# Minibinder variants against ribosome-binding factor A

A tryptophan in a loop of the target, ringed by binder side chains, was the most distinctive residue of this site on ribosome-binding factor A from Pseudomonadota. The site also took in strands bearing acidic and small polar residues, and a helix with a hydrophobic face. All complexes described here were computer models, and every outcome was predicted rather than measured.

Target sequence: MKKSANRATRMADQIQKDIMAILRAKVKDPRISWVTVNDVEVTNDYSLAKIYYSVLQTEQRDGIAKALESAKGFIRSELSKGLTTYTVPQLKFIFDESLERGSHILSLISKVADEYGEESETENKDVDEKNSQ

Starting binder sequence: SRELKQAILRFLRRLYRRAANFNSFLKVMYAEQGGKDPAGKAKIAETGQLMVETAKAIRKVERLP

Computed backbone of the complex, before any changes:
Amino acid sequence: MKKSANRATRMADQIQKDIMAILRAKVKDPRISWVTVNDVEVTNDYSLAKIYYSVLQTEQRDGIAKALESAKGFIRSELSKGLTTYTVPQLKFIFDESLERGSHILSLISKVADEYGEESETENKDVDEKNSQ
Amino acid sequence: SRELKQAILRFLRRLYRRAANFNSFLKVMYAEQGGKDPAGKAKIAETGQLMVETAKAIRKVERLP
Repeated sequence: MKKSANRATRMADQIQKDIMAILRAKVKDPRISWVTVNDVEVTNDYSLAKIYYSVLQTEQRDGIAKALESAKGFIRSELSKGLTTYTVPQLKFIFDESLERGSHILSLISKVADEYGEESETENKDVDEKNSQ
Repeated sequence: SRELKQAILRFLRRLYRRAANFNSFLKVMYAEQGGKDPAGKAKIAETGQLMVETAKAIRKVERLP
């Protein structure tokens, strides 16, 4: 049972593995030693690969971004050697800010989930004012 | 709503995957650097905690009606 989302997901997974190997083995810029690709998203038309990355120390972020942009063409060229498709997506490197703020975001999501769950399970609190929650 | 629930779950699953990948990478780099980098050790703990909290949030949201 084949689905187009599965192909894009498999391509994204392969790109993630290949880019990490390229960054570790073939890009010789010392600025990217503690850089990892956390996630890759490929657009449905396979034209763009969004490469989400994290760095060990945020103060190195600007230098690392410059290093990745300088190496982008080389990285894409190396990536094309491992892809079996005739289309090699353009690369967009995106610093992953969600890991830096993950606990705060999770706290907000958990609070909303708790309030929604209380609303659907608890009705007596609101019966005196309204017959919902 | 149902659409909001699914959007939140997609976000949480992405966050978990990103944290897990970074955590795994950091452990490898930490070991390769001799197990001495304090920033590496701290980030390993931070990302590990993020994975735990994200997994808890996923379970909580999945149980919503």

The 65-residue binder had two helices. Helix 1 ran from the target's I109, past its acidic D39 and E41, to the tryptophan, W34. Helix 2 returned along the target's L56, L106 and A113. Each variant was made from the best design so far and compared with it, and all mutations were in the binder.

## 1. Q33H

The binder's Q33, late in helix 1, rested against the target's W34. With histidine there, the design was predicted to bind better. H33 kept the same partner, so its small, flat ring may simply have fitted the indole better than a flexible amide did. Q33H was carried forward.

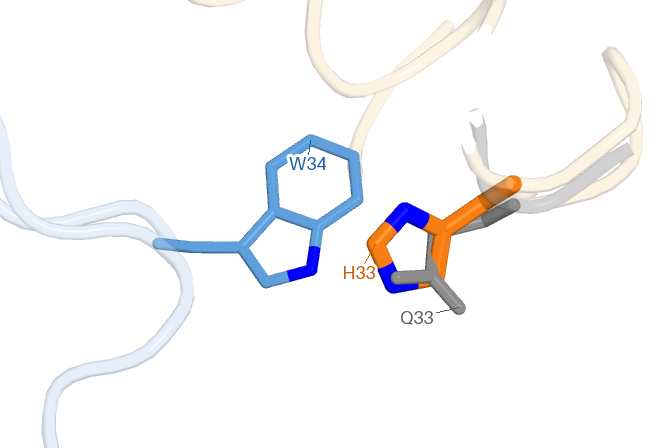
Q33H beside the target's W34, with the old side chain in gray, the new one in orange and target residues in blue. Here and below, any dashes link polar atoms that lie close in one sampled model; a bond that most other predictions lack is treated as absent in the text.

## 2. F11T + M29E

In helix 1, F11 lay on the target's I105 and I109, and M29 on its W34. Predicted affinity stayed about the same, and the pair was not kept. T11 reached only I109, while E29 stayed on W34 and added a salt bridge to the target's R24. The new charge pair may have offset the lost hydrophobic contact, or neither change mattered much.

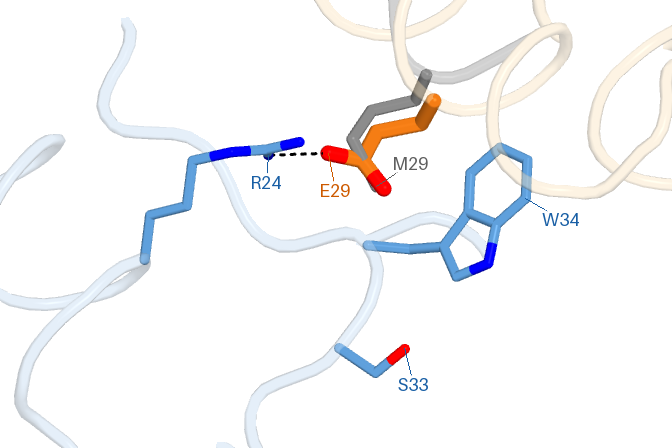
M29E with the target's R24, S33 and W34.

## 3. L15T + F22W

In the middle of helix 1, L15 contacted the target's S98, G102 and L106, and F22 its T36, S54, V55 and L99. This variant came out behind in the prediction. T15 only grazed the target's L99, whereas W22 retained the phenylalanine's partners and added L56. Losing the leucine's packing was a plausible cause, though neither mutation was tried alone.

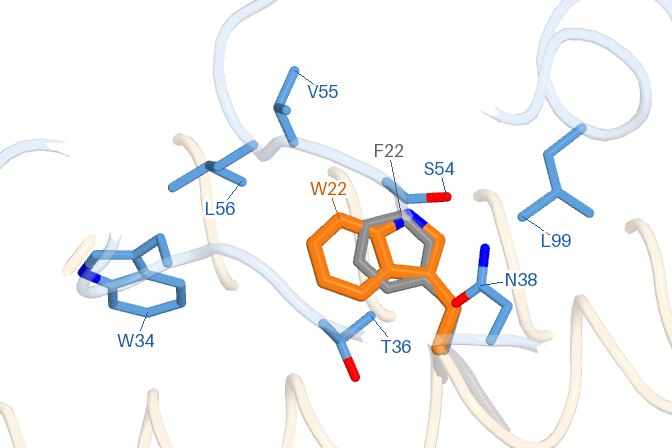
F22W among the target's T36, S54, V55, L56 and L99.

## 4. V28Y + H33F

Toward the end of helix 1, V28 had marginal contact with the target's R24, and H33 leaned on its W34. Replacing both gave a predicted loss. Y28 engaged R24 no more than valine had, F33 only brushed W34, and the binder's F25 left the target's M20. Phenylalanine may have fitted beside the tryptophan less well than histidine, but the tyrosine could have shared the blame.

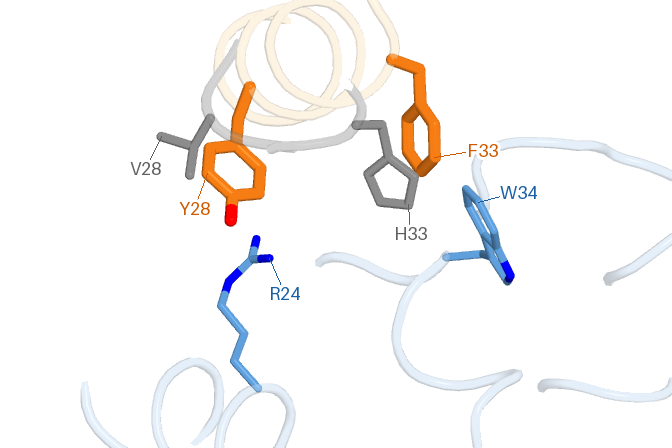
V28Y and H33F with the target's R24 and W34.

## 5. E53D

E53, in helix 2, sat just within reach of the target's L106. Shortening it to aspartate was predicted to be harmless, but brought no gain and was not adopted. D53 was equally peripheral and carried the same charge, which probably left the interface undisturbed.

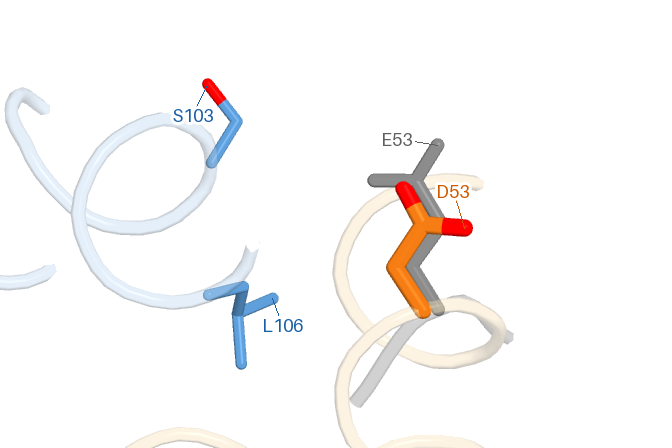
E53D near the target's S103 and L106.

## 6. H33L + T54K

H33 in helix 1 met the target's W34, and T54 in helix 2 met its L106. The double mutant was predicted to bind far worse. It could not be placed reliably on the target, so its contacts were unknown. A long, charged lysine facing a hydrophobic leucine might have been disruptive, as might removing the ring beside W34, and the two effects could not be separated.

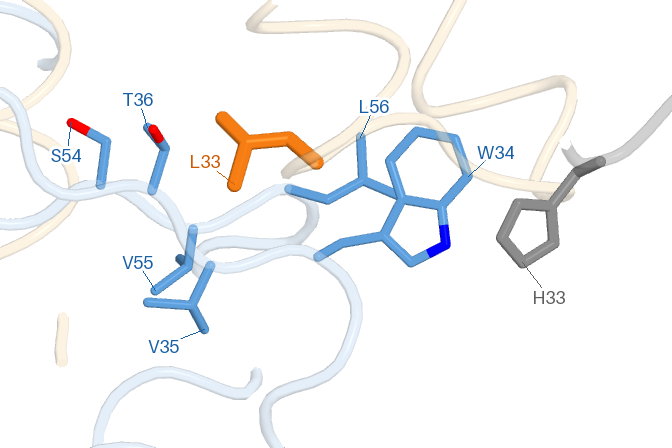
H33L, with the variant laid onto the earlier design's pose, near the target's W34, T36 and L56.

## 7. I8M

Early in helix 1, I8 sat against the target's I109. Methionine came out level in the prediction, so the best design so far stood. The longer side chain reached the target's V112 as well as I109, while the binder's K60 lost touch with the target's A113. The extra hydrophobic contact seemed to be worth little in this setting.

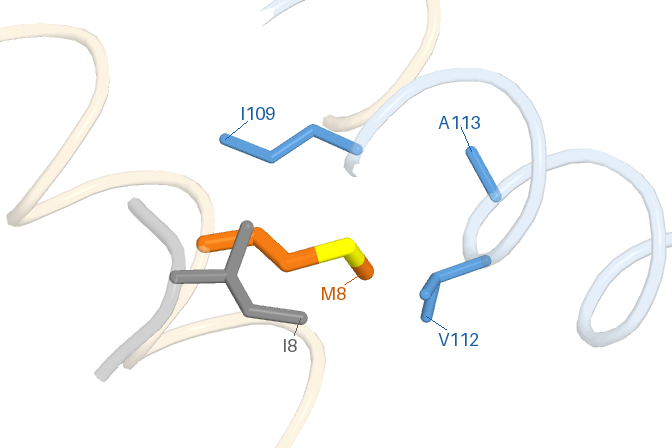
I8M with the target's I109, V112 and A113.

## 8. K60T

K60, late in helix 2, made a hydrogen bond to the target's S110, lay along its A113 and D114, and formed a salt bridge with D114. Threonine left predicted affinity essentially unchanged and was not retained. T60 had no lasting contact with the target. The lysine's polar interactions probably contributed little, as is common where water competes for the same groups.

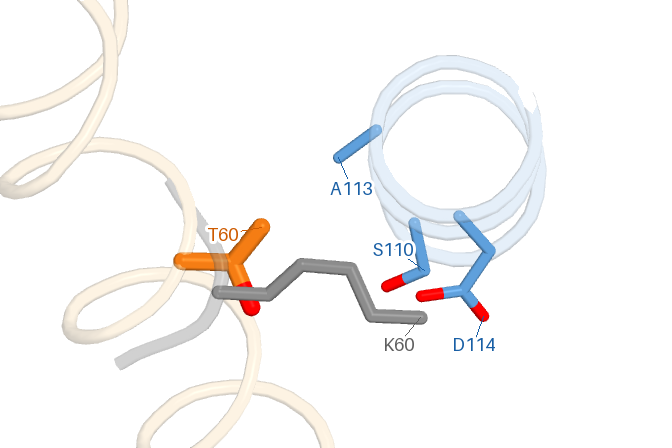
K60T opposite the target's S110, A113 and D114.

## 9. A39Y

Near the start of helix 2, the small A39 touched the target's L56. Predicted affinity decreased with tyrosine in its place. Y39 contacted both L56 and Q57 of the target, but the salt bridge from the binder's K43 to the target's E100 disappeared, as did the contact of the binder's K60 with A113. The bulky ring may have nudged helix 2 out of position.

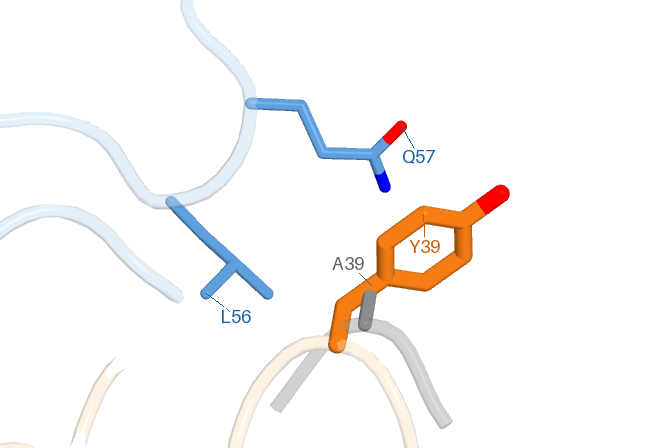
A39Y beside the target's L56 and Q57.

## 10. Y30I

Y30, in helix 1, made only glancing contact with the target's W34. The mutation to isoleucine was predicted to be harmful. Although I30 settled against W34, the binder's A39 came away from the target's L56. The tyrosine may have helped to shape this end of the binder despite having little direct contact with the target.

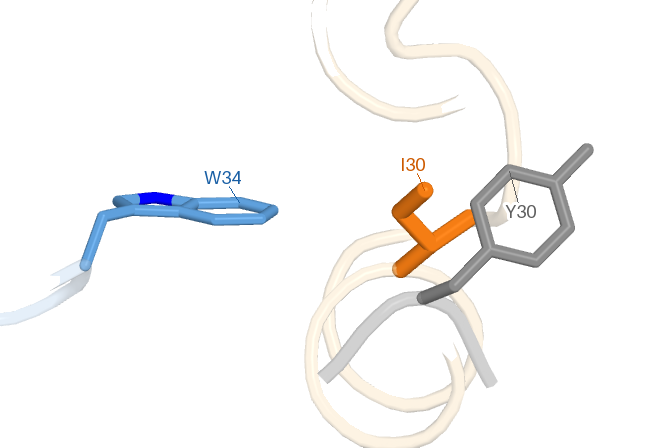
Y30I next to the target's W34.

## 11. D37F

D37, in the loop joining the binder's helices, bordered the target's W34. The phenylalanine variant was predicted to bind worse. F37 touched both W34 and L56 of the target, but the binder's A39 lost L56 and its K43 lost the salt bridge to the target's E100. As with A39Y, added bulk near the turn seemed to displace existing contacts.

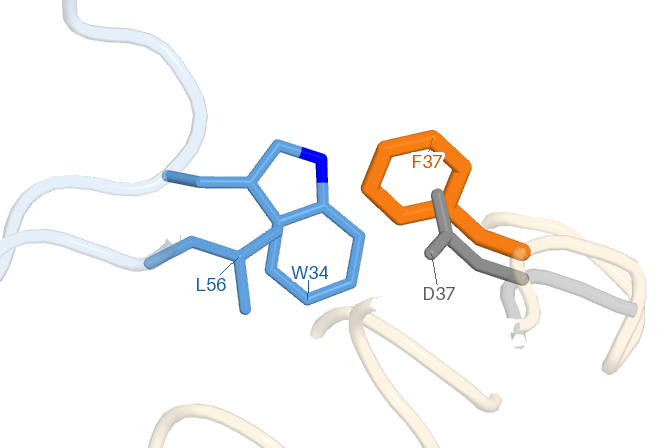
D37F with the target's W34 and L56.

## 12. F11I + F25N

Both phenylalanines lay in helix 1, F11 on the target's I105 and I109, and F25 across its M20, W34, V35 and T36. The prediction showed neither a clear gain nor a clear loss, and the pair was set aside. I11 scarcely reached I109, and N25 held only T36. Meanwhile the binder's Y30 and L50 picked up the target's W34 and L106, respectively. These shifts may have compensated, and neither ring appeared essential.

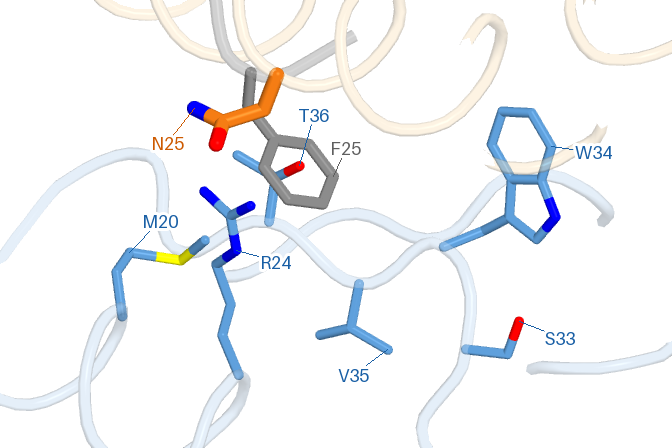
F25N among the target's M20, W34, V35 and T36.

## 13. L15S

L15 of helix 1, which fitted against S98, G102 and L106 on the target's helix, was here changed on its own. The result was a predicted loss. S15 made no persistent contact, and the binder's I8 also slipped off the target's I109. In line with the variant containing L15T, this suggested that a short polar side chain could not fill the space beside the target's glycine as leucine did.

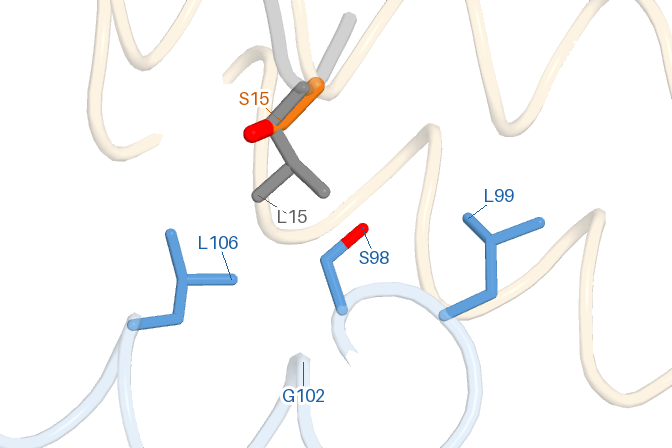
L15S facing the target's S98, L99, G102 and L106.

## 14. F22R

F22, in helix 1, covered the target's T36, S54, V55 and L99. Predicted affinity increased with arginine. R22 lay along the target's T36, N38, S54 and L99 and donated a hydrogen bond to the backbone of V55. Nearby, the binder's R18 gained a salt bridge with the target's E41 and contact with its Y52. This largely polar patch probably suited a side chain that offered a hydrogen-bonding tip as well as a hydrocarbon stem. F22R joined Q33H in the best design so far.

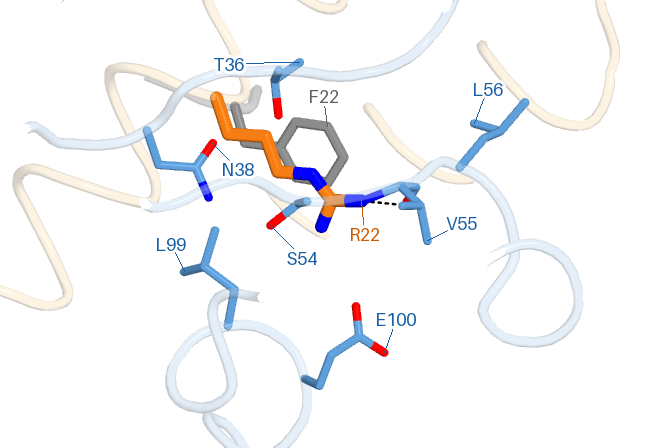
F22R among the target's T36, N38, S54, V55 and L99.

## 15. L12F + G40W

L12 in helix 1 contacted the target's I109, while G40 in helix 2 just skirted its W34 and L56. Enlarging both produced a large predicted loss. F12 reached the target's L106 and I109, and W40 pressed on W34 and L56. However, the binder's L15 lost the target's S98 and L106, and its L26 lost W34. The new rings may have crowded out better-fitting neighbours, though the share of each was unknown.

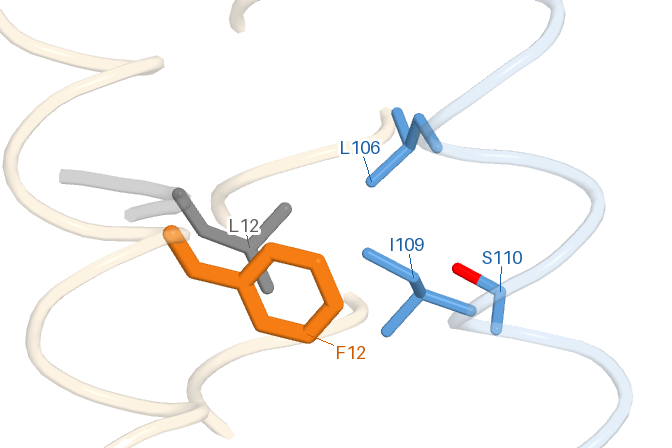
L12F with the target's L106, I109 and S110.

## 16. H33W

H33 of helix 1 still lay against the target's W34. With tryptophan at this position, the variant came out far behind in the prediction. W33 remained on W34, and the binder's R22 even gained a hydrogen bond to the target's T36, so the contacts did not explain the drop. The double ring may have been too large to sit comfortably.

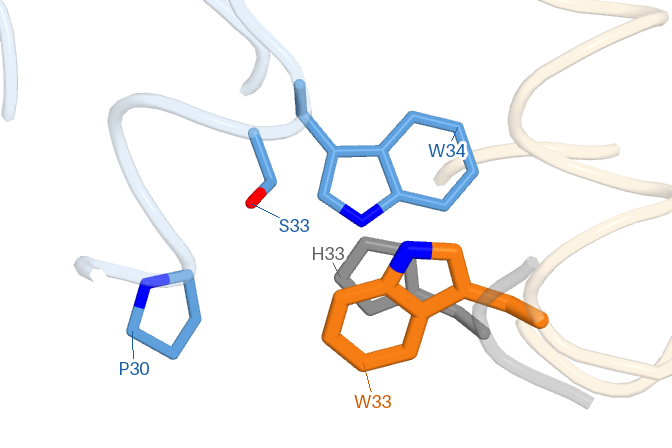
H33W near the target's P30, S33 and W34.

## 17. H33Y

The same histidine, next to the target's W34, was changed to tyrosine. This design was predicted to bind worse. Y33 also touched W34, and the contacts again offered no explanation. Every variant with a larger ring at this position had fallen behind, consistent with a preference for histidine's compact, polar one.

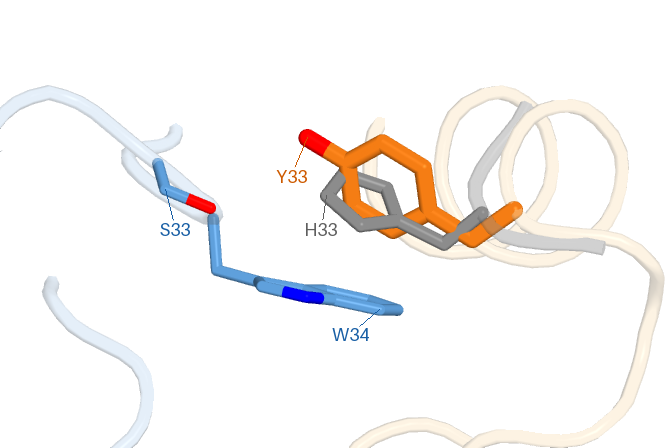
H33Y beside the target's S33 and W34.

## 18. I8M + M29L

At opposite ends of helix 1, I8 touched the target's I109, and M29 by now touched its R24, W34 and T36. Together the mutations gave a predicted gain, and both were kept. M8 spanned the target's I109 and V112, L29 held R24 and W34, and the binder's H33 added contact with the target's S33. Because I8M alone had been neutral, the less flexible leucine beside W34 was the likelier contributor. That earlier comparison lacked F22R, however, and M29L was never tried alone.

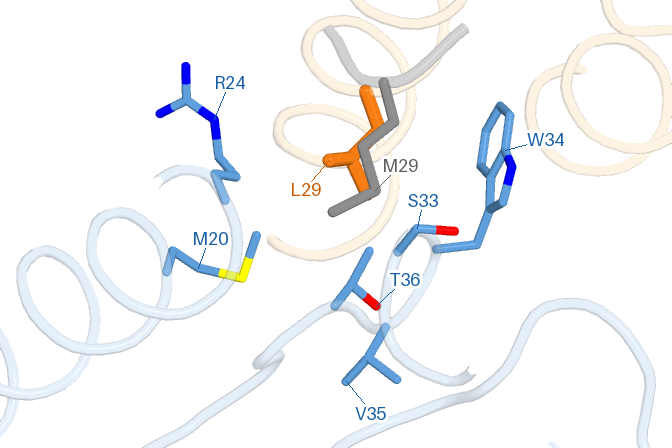
M29L with the target's R24, S33, W34 and T36.

## The best design and what the target wants

The best design overall was variant 18, carrying I8M + F22R + M29L + Q33H. It was predicted to bind far better than the starting design, and its interface was modelled with confidence.

Final binder sequence: SRELKQAMLRFLRRLYRRAANRNSFLKVLYAEHGGKDPAGKAKIAETGQLMVETAKAIRKVERLP

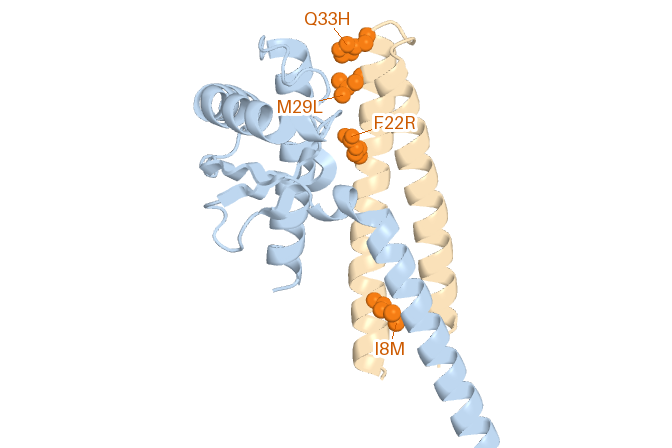
The whole final complex, with the target in pale blue, the binder in pale orange and the side chains that differ from the start as orange spheres.

Around the target's W34, the predictions favored moderately sized side chains: histidine at binder position 33, accompanied in the best design by leucines at 26 and 29, with tyrosine retained at 30. Over the target's polar strands they favored arginine at binder position 22, able to hydrogen-bond to the target's T36 and V55 backbone. The binder's R17 and R18 paired with the neighbouring acidic residues, although neither was varied. Along the target's hydrophobic helix, they favored leucine at binder position 15, while nonpolar residues at 8 and 12 covered the target's I109.

Binder positions 11, 25, 53 and 60 tolerated the smaller residues tried. The predictions disfavored short polar residues at 15, larger rings at 33, and aromatic bulk near the turn at 37 and 39, along with the pairs L12F + G40W and H33L + T54K. Overall, they favored side chains matched to the size and polarity of each patch over bulky ones that gained contacts at their neighbours' expense.